Fitting a nanobody to a helical face of glutamyl-tRNA amidotransferase

How does a binder grip a surface where charged and polar side chains surround a few greasy ones? Burying the greasy groups is favorable, but any polar group covered along the way loses its water and needs a new partner. This is the problem posed by a largely helical site on glutamyl-tRNA amidotransferase from the Microgenomates group. All structures and outcomes here are model predictions, not experimental results.

The target sequence, possibly a single domain of the protein: MDFKAQLMDQMKQAMKARDSVRVGTLRYLLSELKNAEIDQGELTPEAVTKVITKQVKQMKDALKDFVAAGRDEIVAEESQKIAILEEFLPDQMSDEDLEVLVSEVVSGTDERNMGKLIGMVMSKVSGQADGGRVSAAVKKALS

The starting nanobody: DVQLQASGGGSVQAGGSLRLSCVASQNVSNFFILGWYRQVPGSQRERVALIYLRETAYAGSVEGRFTISRDNAKNSIYLQMNNLKPEDSAVYYCRAASTSSYWGQGTQVTVSS

Folding the sequences together gives this model.
């Protein structure tokens, strides 16, 4: 199914349900995807996943300040939006599967630079593990 | 690509005020994160003030003294700094972010006792 058509359909259903948080979240995501298409042309599913992953990361980083300020209502609301966006990401890889993938990457190359190995693994996880999990797994594999 | 130009820094005595400006090459409403950060040599860059969508947050050390704002018509982000202290001396950087993050080049603020 066309990813944009899926988003438009979900927005229609959220409007019928008067779920304003979901409507706003999906409208903003669609705007970000359209902006990415201007720069890159038609997006692959992997490119869509990267856009969503980056947006979630920026939202989580910003929330740290509101957590520190005790702004519980905005934290709860924004966490709900993050969860909505995460519905569009692939299922997360288990720790065991990630360790296997990292082991395969490390054994398949002479490269031992942490940053380069992390980049190689990130290209293979396809959004099923975030950079923090990948970095930890690579560090463990090299120790 | 997005360009940010920060200005308004300078030298001021403790208790004084400064207003920092940051002009973006695109409409600042295109970003859901707008912020000001500061850095002294040898330290990590510290977030000072943030606009997240419609909400603001401040580092505890500046709350009540600093105010972040924006002017969409001028594509600008501001930091009003009142009751300045010597420990506020730093290079101040503006930031605008959505899926990508863009930084200004910095403006020096020096507060003497």
């Amino acid at each position: 199914m066309d990813f944009k058509a899926q988003l438009m359909d979900q927005m229609k259903q959220a409007m019928k349900a008067r779920d304003s948080v979901r409507v706003g979240t999906l409208r903003y995501l669609l705007s970000e995807l359209k902006n990415a298409e201007i720069d890159q042309g038609e997006l692959t599913p992997e490119a869509v996943t990267k856009v969503i992953t980056k947006q979630v990361k920026q939202m989580k980083d910003a929330l740290k300040d509101f957590v520190a300020a005790g702004r519980d209502e905005i934290v709860a609301e924004e966490s709900q939006k993050i969860a909505i966006l995460e519905e569009f990401l692939p299922d997360q890889m288990s720790d065991e599967d990630l360790e296997v993938l990292v082991s395969e990457v490390v054994s398949g190359t002479d490269e031992r630079n942490m940053g380069k190995l992390i980049g190689m693994v990130m290209s293979k996880v396809s959004g099923q593990a975030d950079g923090g999990r990948v970095s930890a797994a690579v560090k463990k594999a090299l120790s | 690509d997005v360009q940010l130009q920060a200005s308004g820094g300078g030298s001021v005595q403790a208790g004084g005020s400064l207003r920092l400006s940051c002009v973006a090459s695109q409409n600042v409403s295109n970003f859901f994160i707008l912020g000001w950060y500061r850095q002294v040599p040898g330290s990590q860059r510290e977030r000072v003030a943030l606009i997240y969508l419609r909400e603001t947050a401040y580092a505890g050390s500046v709350e009540g003294r600093f105010t972040i704002s924006r002017d969409n018509a001028k594509n600008s982000i501001y930091l009003q700094m009142n009751n300045l202290k010597p420990e506020d001396s730093a290079v101040y950087y503006c930031r605008a972010a959505s899926t990508s993050s863009y930084w200004g080049q910095g403006t020096q603020v020096t507060v003497s006792s």

Numbering runs sequentially along each chain, with no antibody scheme. At the start, the binder's CDR1 loop lays Phe32 against the target's Tyr28, Gln55, Gln58 and Met59. In CDR2, Leu50, Tyr52, Glu55 and Ala57 gather around the target's Phe66, while CDR3 reaches the target's Glu32, Gln55 and Gln58. Framework Arg47 forms salt bridges with the target's Asp61 and Asp65.

Is there any binding benefit from S100D, in CDR3? Yes, a predicted benefit. The binder's Ser100 only grazes the target's Gln58, whereas aspartate forms a salt bridge with the target's Lys54. Next door, the binder's Thr99 trades its close contact with Glu32 and Gln55 for contact with Lys54 and a backbone hydrogen bond to Gln58. The new charge pair probably explains the gain, and S100D is carried forward.

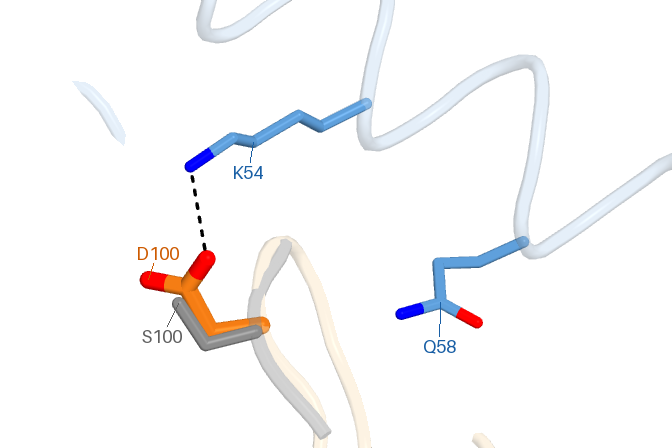
S100D near the target's Lys54 and Gln58, with the old side chain gray, the new one orange and target residues blue. Each close-up shows one of several predicted models, with close polar atoms joined by dashes; only those that persist from model to model count as bonds in the text.

Suppose F32W/I33F/L50V/Y52H were present, spanning CDR1 and CDR2. Would the nanobody become a poorer binder? Yes, it is predicted to be far poorer, and it cannot be placed reliably on the target. Both CDR1 side chains grow, while the CDR2 pair that covered the target's Ala62 and Phe66 shrinks. The hydrogen bond from the binder's Tyr52 to the target's Glu78 is also at stake. No single substitution can be blamed.

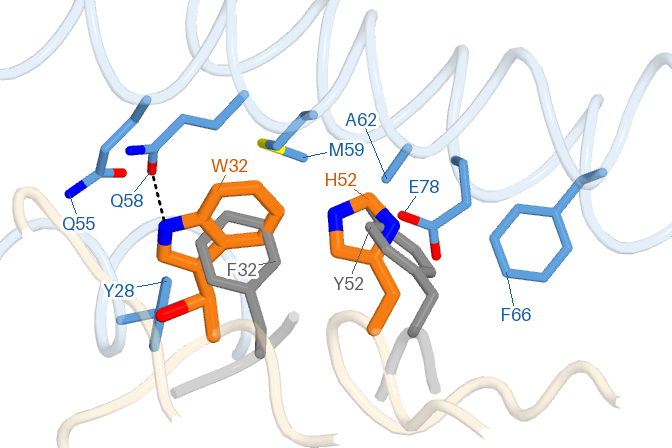
F32W and Y52H with target residues including Tyr28, Met59, Phe66 and Glu78.

Consider L50R alone, in CDR2. Does it raise, lower or preserve binding? It sharply lowers predicted binding, leaving no trustworthy model of the complex. The binder's Leu50 rests against the target's Ala62, Asp65 and Phe66. Arginine might seem a good match for that aspartate, but a long, charged side chain probably fits badly where leucine covers a methyl group and an aromatic ring.

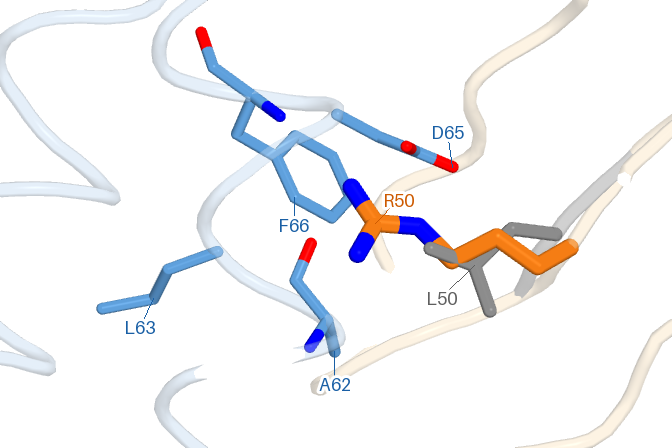
L50R in an overlay with the target's Ala62, Leu63, Asp65 and Phe66.

If I33V/L34M/T99G/D100G were made in CDR1 and CDR3, would you call the result a stronger or weaker binder? Weaker, by prediction, and it docks differently. The binder's Ile33 lay against the target's Gln58 and Ala62, but valine ends up by Val75 and Ala76. Position 34 makes no lasting contact either way. The glycines give up the hydrogen bond to the target's Glu32 and the salt bridge to Lys54, which plausibly frees the binder to move, though these changes are not isolated.

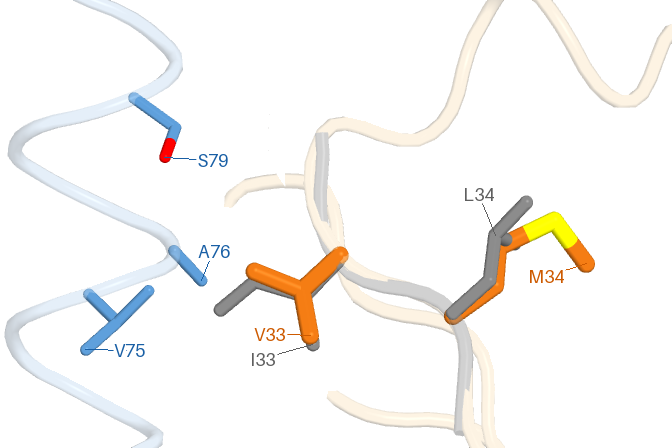
I33V and L34M in an overlay with the target's Val75, Ala76 and Ser79.

Is the I33N variant, in CDR1, worse at binding than the best design so far? No, it is predicted to be better. Isoleucine's contacts with the target's Gln58 and Ala62 give way to a hydrogen bond from asparagine to the Gln58 backbone. That polar match appears to outweigh the lost packing, which includes the contact between the binder's Leu50 and the target's Phe66. I33N joins S100D in the best design so far.

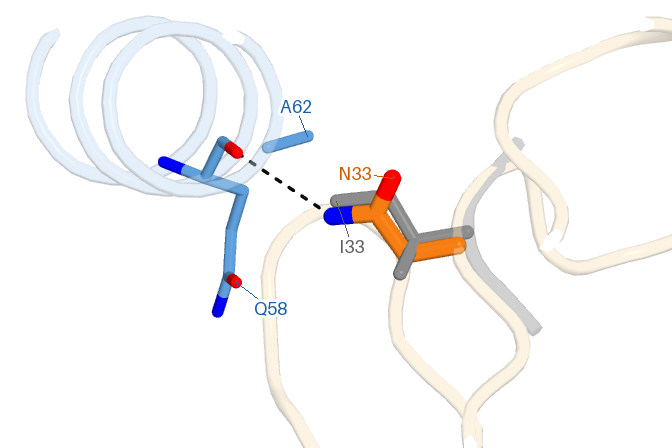
I33N beside the target's Gln58 and Ala62.

Does A97I, in CDR3, strengthen the binder's hold? No, predicted binding gets weaker. Isoleucine presses against the target's Gln58, which alanine hardly reached. Leu50 regains the target's Phe66, and the binder's Thr99 gains a backbone hydrogen bond to Glu32 while leaving Lys54. However, the binder's Asn33 and Arg95 both lose their hydrogen bonds to Gln58. In this setting, the added bulk may cost more than it returns.

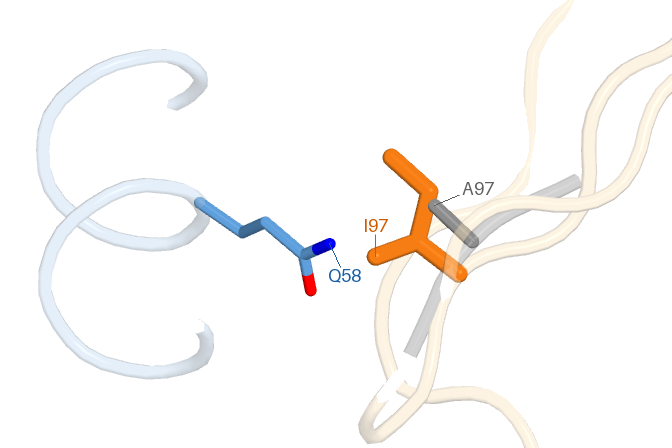
A97I next to the target's Gln58.

Does any benefit come from R95F, also in CDR3? The prediction shows no benefit and no harm. Arginine donates a hydrogen bond to the target's Gln58, while phenylalanine cannot and merely brushes it. That bond therefore seems dispensable, a reminder that a visible contact need not contribute much. The best design so far keeps Arg95.

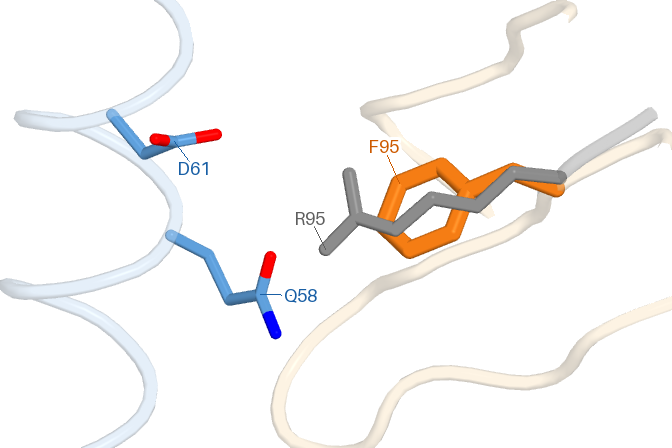
R95F near the target's Gln58 and Asp61.

Suppose L50Y/L53D/S98K/T99I were introduced across CDR2 and CDR3. Would binding suffer? Yes, severely in the prediction, with no dependable docking. Tyrosine enlarges the side chain against the target's Ala62 and Asp65, and isoleucine removes the hydroxyl available to the target's Glu32. The binder's Leu53, at the fringe near Glu78 and Lys81, and Ser98, near Tyr28, Glu32 and Gln58, both become charged. Any of these could contribute.

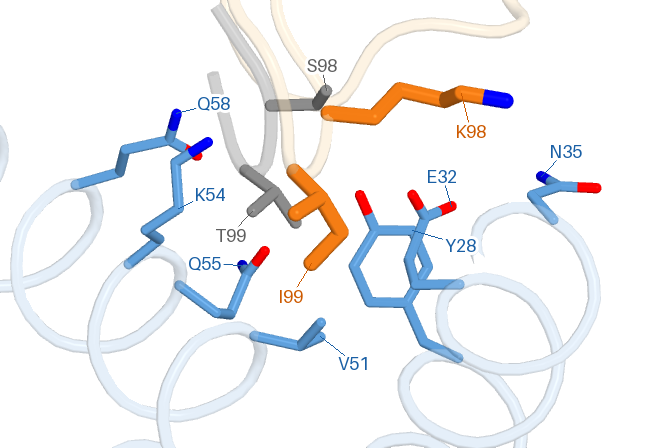
T99I and S98K with target residues including Tyr28, Glu32, Lys54 and Gln58.

Consider F32W/A97I/S98G/T99S, in CDR1 and CDR3. Does the combination raise, lower or preserve binding? It raises predicted binding. Tryptophan keeps phenylalanine's contacts with the target's Gln55, Gln58 and Met59, and now hydrogen bonds to Tyr28. The binder's Ile97 leans on Gln58, and Gly98 just skims Tyr28. Ser99 preserves the hydrogen bond to Glu32 and bonds through backbone to Lys54. Leu50 recovers the target's Phe66, while Asn33 and Arg95 lose their bonds to Gln58.

A97I was unfavorable alone and cost those same bonds, so its value may depend on its neighbors. Perhaps the smaller residues at 98 and 99 let the loop accommodate it. No one substitution earns the credit, and all four are carried forward.

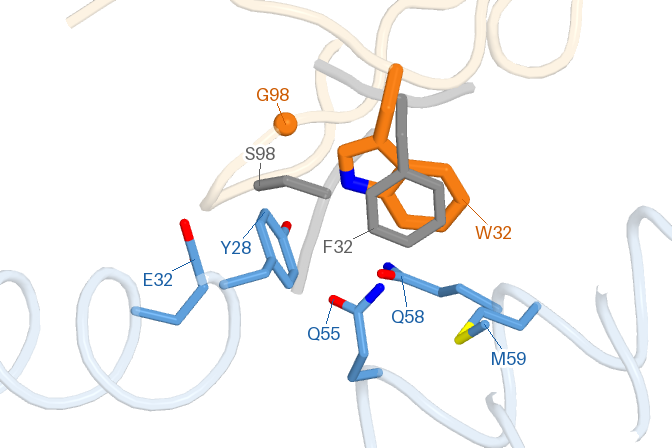
F32W and S98G with the target's Tyr28, Glu32, Gln55, Gln58 and Met59.

If G98N were now made in CDR3, would the binder be stronger or weaker? Weaker, according to the prediction. Glycine's faint contact with the target's Tyr28 becomes an equally faint one with Gln58, which explains little. Glycine permits backbone angles that other residues resist, and the loop may rely on that freedom.

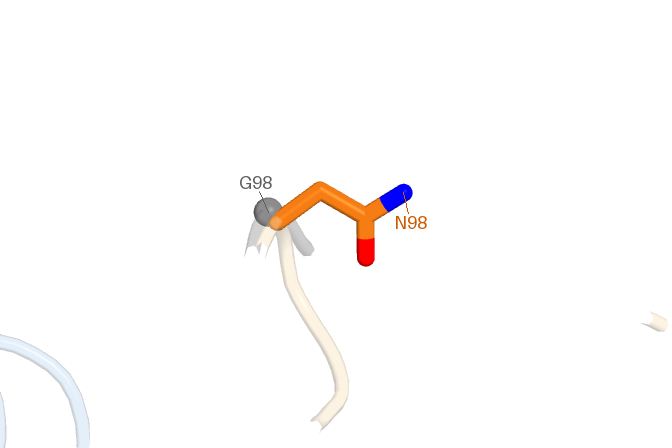
G98N in the binder, with no target residue close enough to be drawn.

Is the S99K variant, in the same loop, a worse binder than the best design so far? Yes, it is predicted to be much worse. Serine's hydrogen bonds to the target's Glu32 and Lys54 disappear, lysine finds no stable partner, and the binder sits differently. Although lysine could in principle pair with Glu32, it is probably too long for this spot and may be repelled by Lys54.

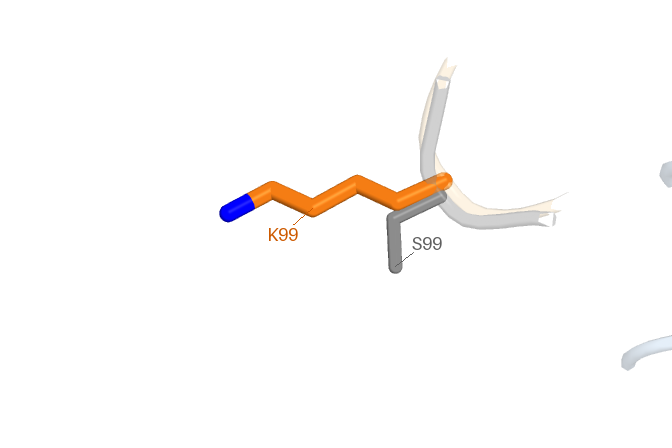
S99K in an overlay, with no target residue close enough to be drawn.

Does I97G, in CDR3, tighten the grip? No, predicted binding falls steeply, and no convincing complex emerges. Glycine removes the side chain that leaned on the target's Gln58. It also lands beside the binder's Gly98, which may leave the loop too floppy. Though isoleucine was no improvement on alanine earlier, this version of the loop appears to need a side chain here.

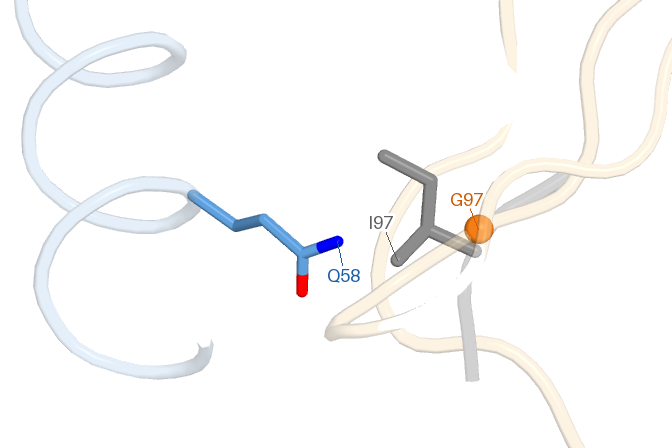
I97G in an overlay with the target's Gln58.

Is anything gained from G98F, in CDR3? Nothing; it is a predicted liability. The ring comes near the target's Tyr28, Glu32 and Asn35 without settling against any of them. As with asparagine, the loop probably pays for losing glycine's flexibility and gets no firm contact in return.

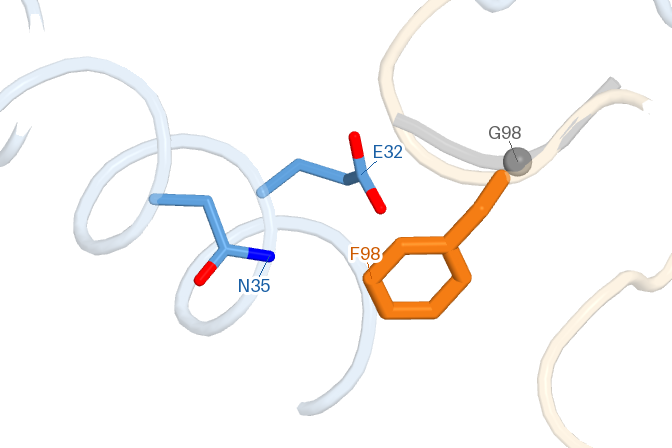
G98F near the target's Glu32 and Asn35.

Suppose L50T/Y52I/T56F/I97A were present in CDR2 and CDR3. Would this be a poorer binder? Yes, far poorer as modelled, with its position on the target left uncertain. The binder's Leu50 and Tyr52 both covered the target's Ala62 and Phe66, and isoleucine cannot reproduce tyrosine's hydrogen bond to Glu78. Thr56 made a backbone bond to the target's Arg71, which a bulky ring might disturb, and alanine offers Gln58 less surface than Ile97. The individual effects cannot be separated.

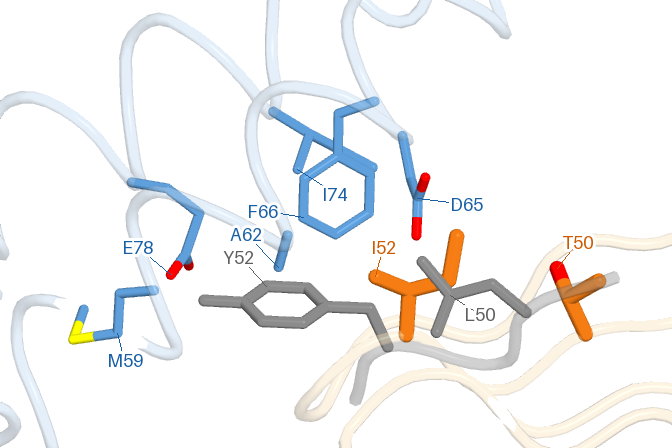
Y52I and L50T with target residues including Ala62, Phe66, Ile74 and Glu78.

Consider S101A, in CDR3. Does it raise, lower or preserve binding? It preserves predicted binding. Serine and alanine each make only glancing contact with the target's Gln58, so the hydroxyl seems to add little. The best design so far retains Ser101.

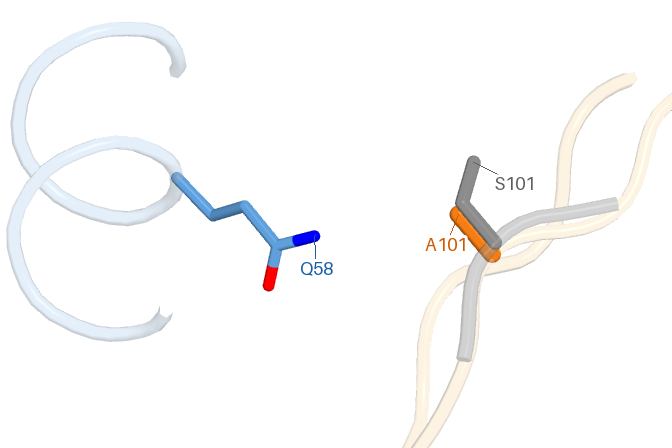
S101A beside the target's Gln58.

If A57V were made in CDR2, would you expect a stronger or weaker binder? The prediction is weaker. The binder's Ala57 nestles against the target's Asp65 and Phe66, whereas valine meets Val67 in a different docking arrangement. The branched side chain is probably too large for the space that a methyl group filled.

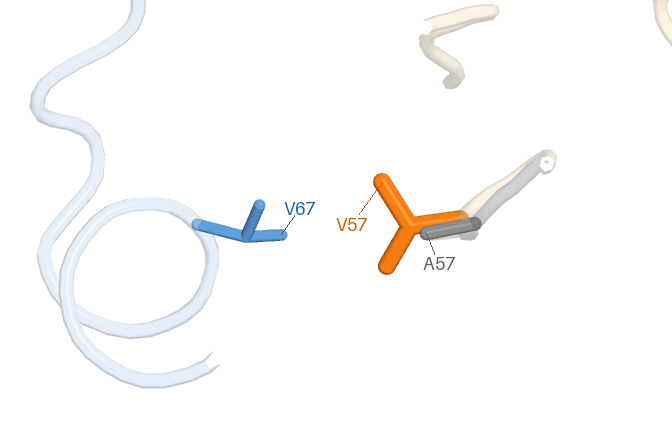
A57V in an overlay with the target's Val67.

The best design overall carries F32W/I33N/A97I/S98G/T99S/D100 changes, the last arising from S100D. It is predicted to bind far better than the starting nanobody, with moderate confidence in its modelled interface.

Its sequence: DVQLQASGGGSVQAGGSLRLSCVASQNVSNFWNLGWYRQVPGSQRERVALIYLRETAYAGSVEGRFTISRDNAKNSIYLQMNNLKPEDSAVYYCRAIGSDSYWGQGTQVTVSS

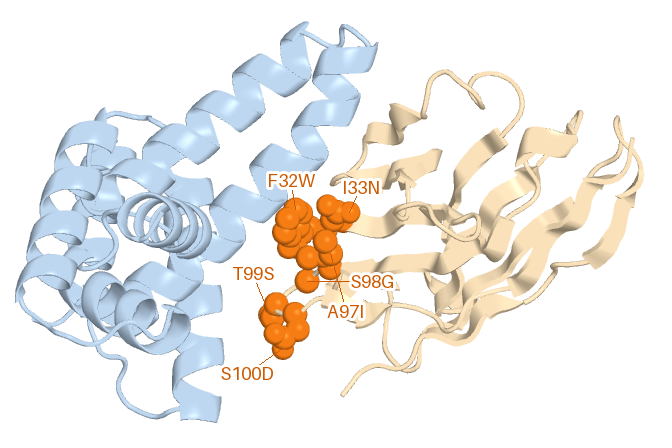
The final complex, with the target pale blue, the binder pale orange and the side chains that differ from the start as orange spheres.

What does this target want from a binder? Around its Ala62 and Phe66, the predictions favor close-fitting, uncharged side chains: Leu50, Tyr52 with its hydroxyl reaching Glu78, and a small Ala57. Polar contacts border that patch, from the binder's Arg47 to Asp61 and Asp65, and from Glu55 and the Thr56 backbone to Arg71, although none was tested alone. Toward the target's Tyr28, Met59 and Gln58, the favored combination has an aromatic Trp32, a hydrophobic Ile97 and a flexible Gly98. It also has a small hydrogen-bonding side chain at 99 for Glu32 and an acid at 100 for Lys54. Asparagine is favored over isoleucine at 33, though its hydrogen bond does not persist in the final model.

The binder's positions 95 and 101 tolerate the changes tried. The predictions argue against arginine at 50, extra bulk at 57 or 98, glycine at 97 and lysine at 99. A nearby opposite charge is not enough to justify a charged side chain, which must also fit the space.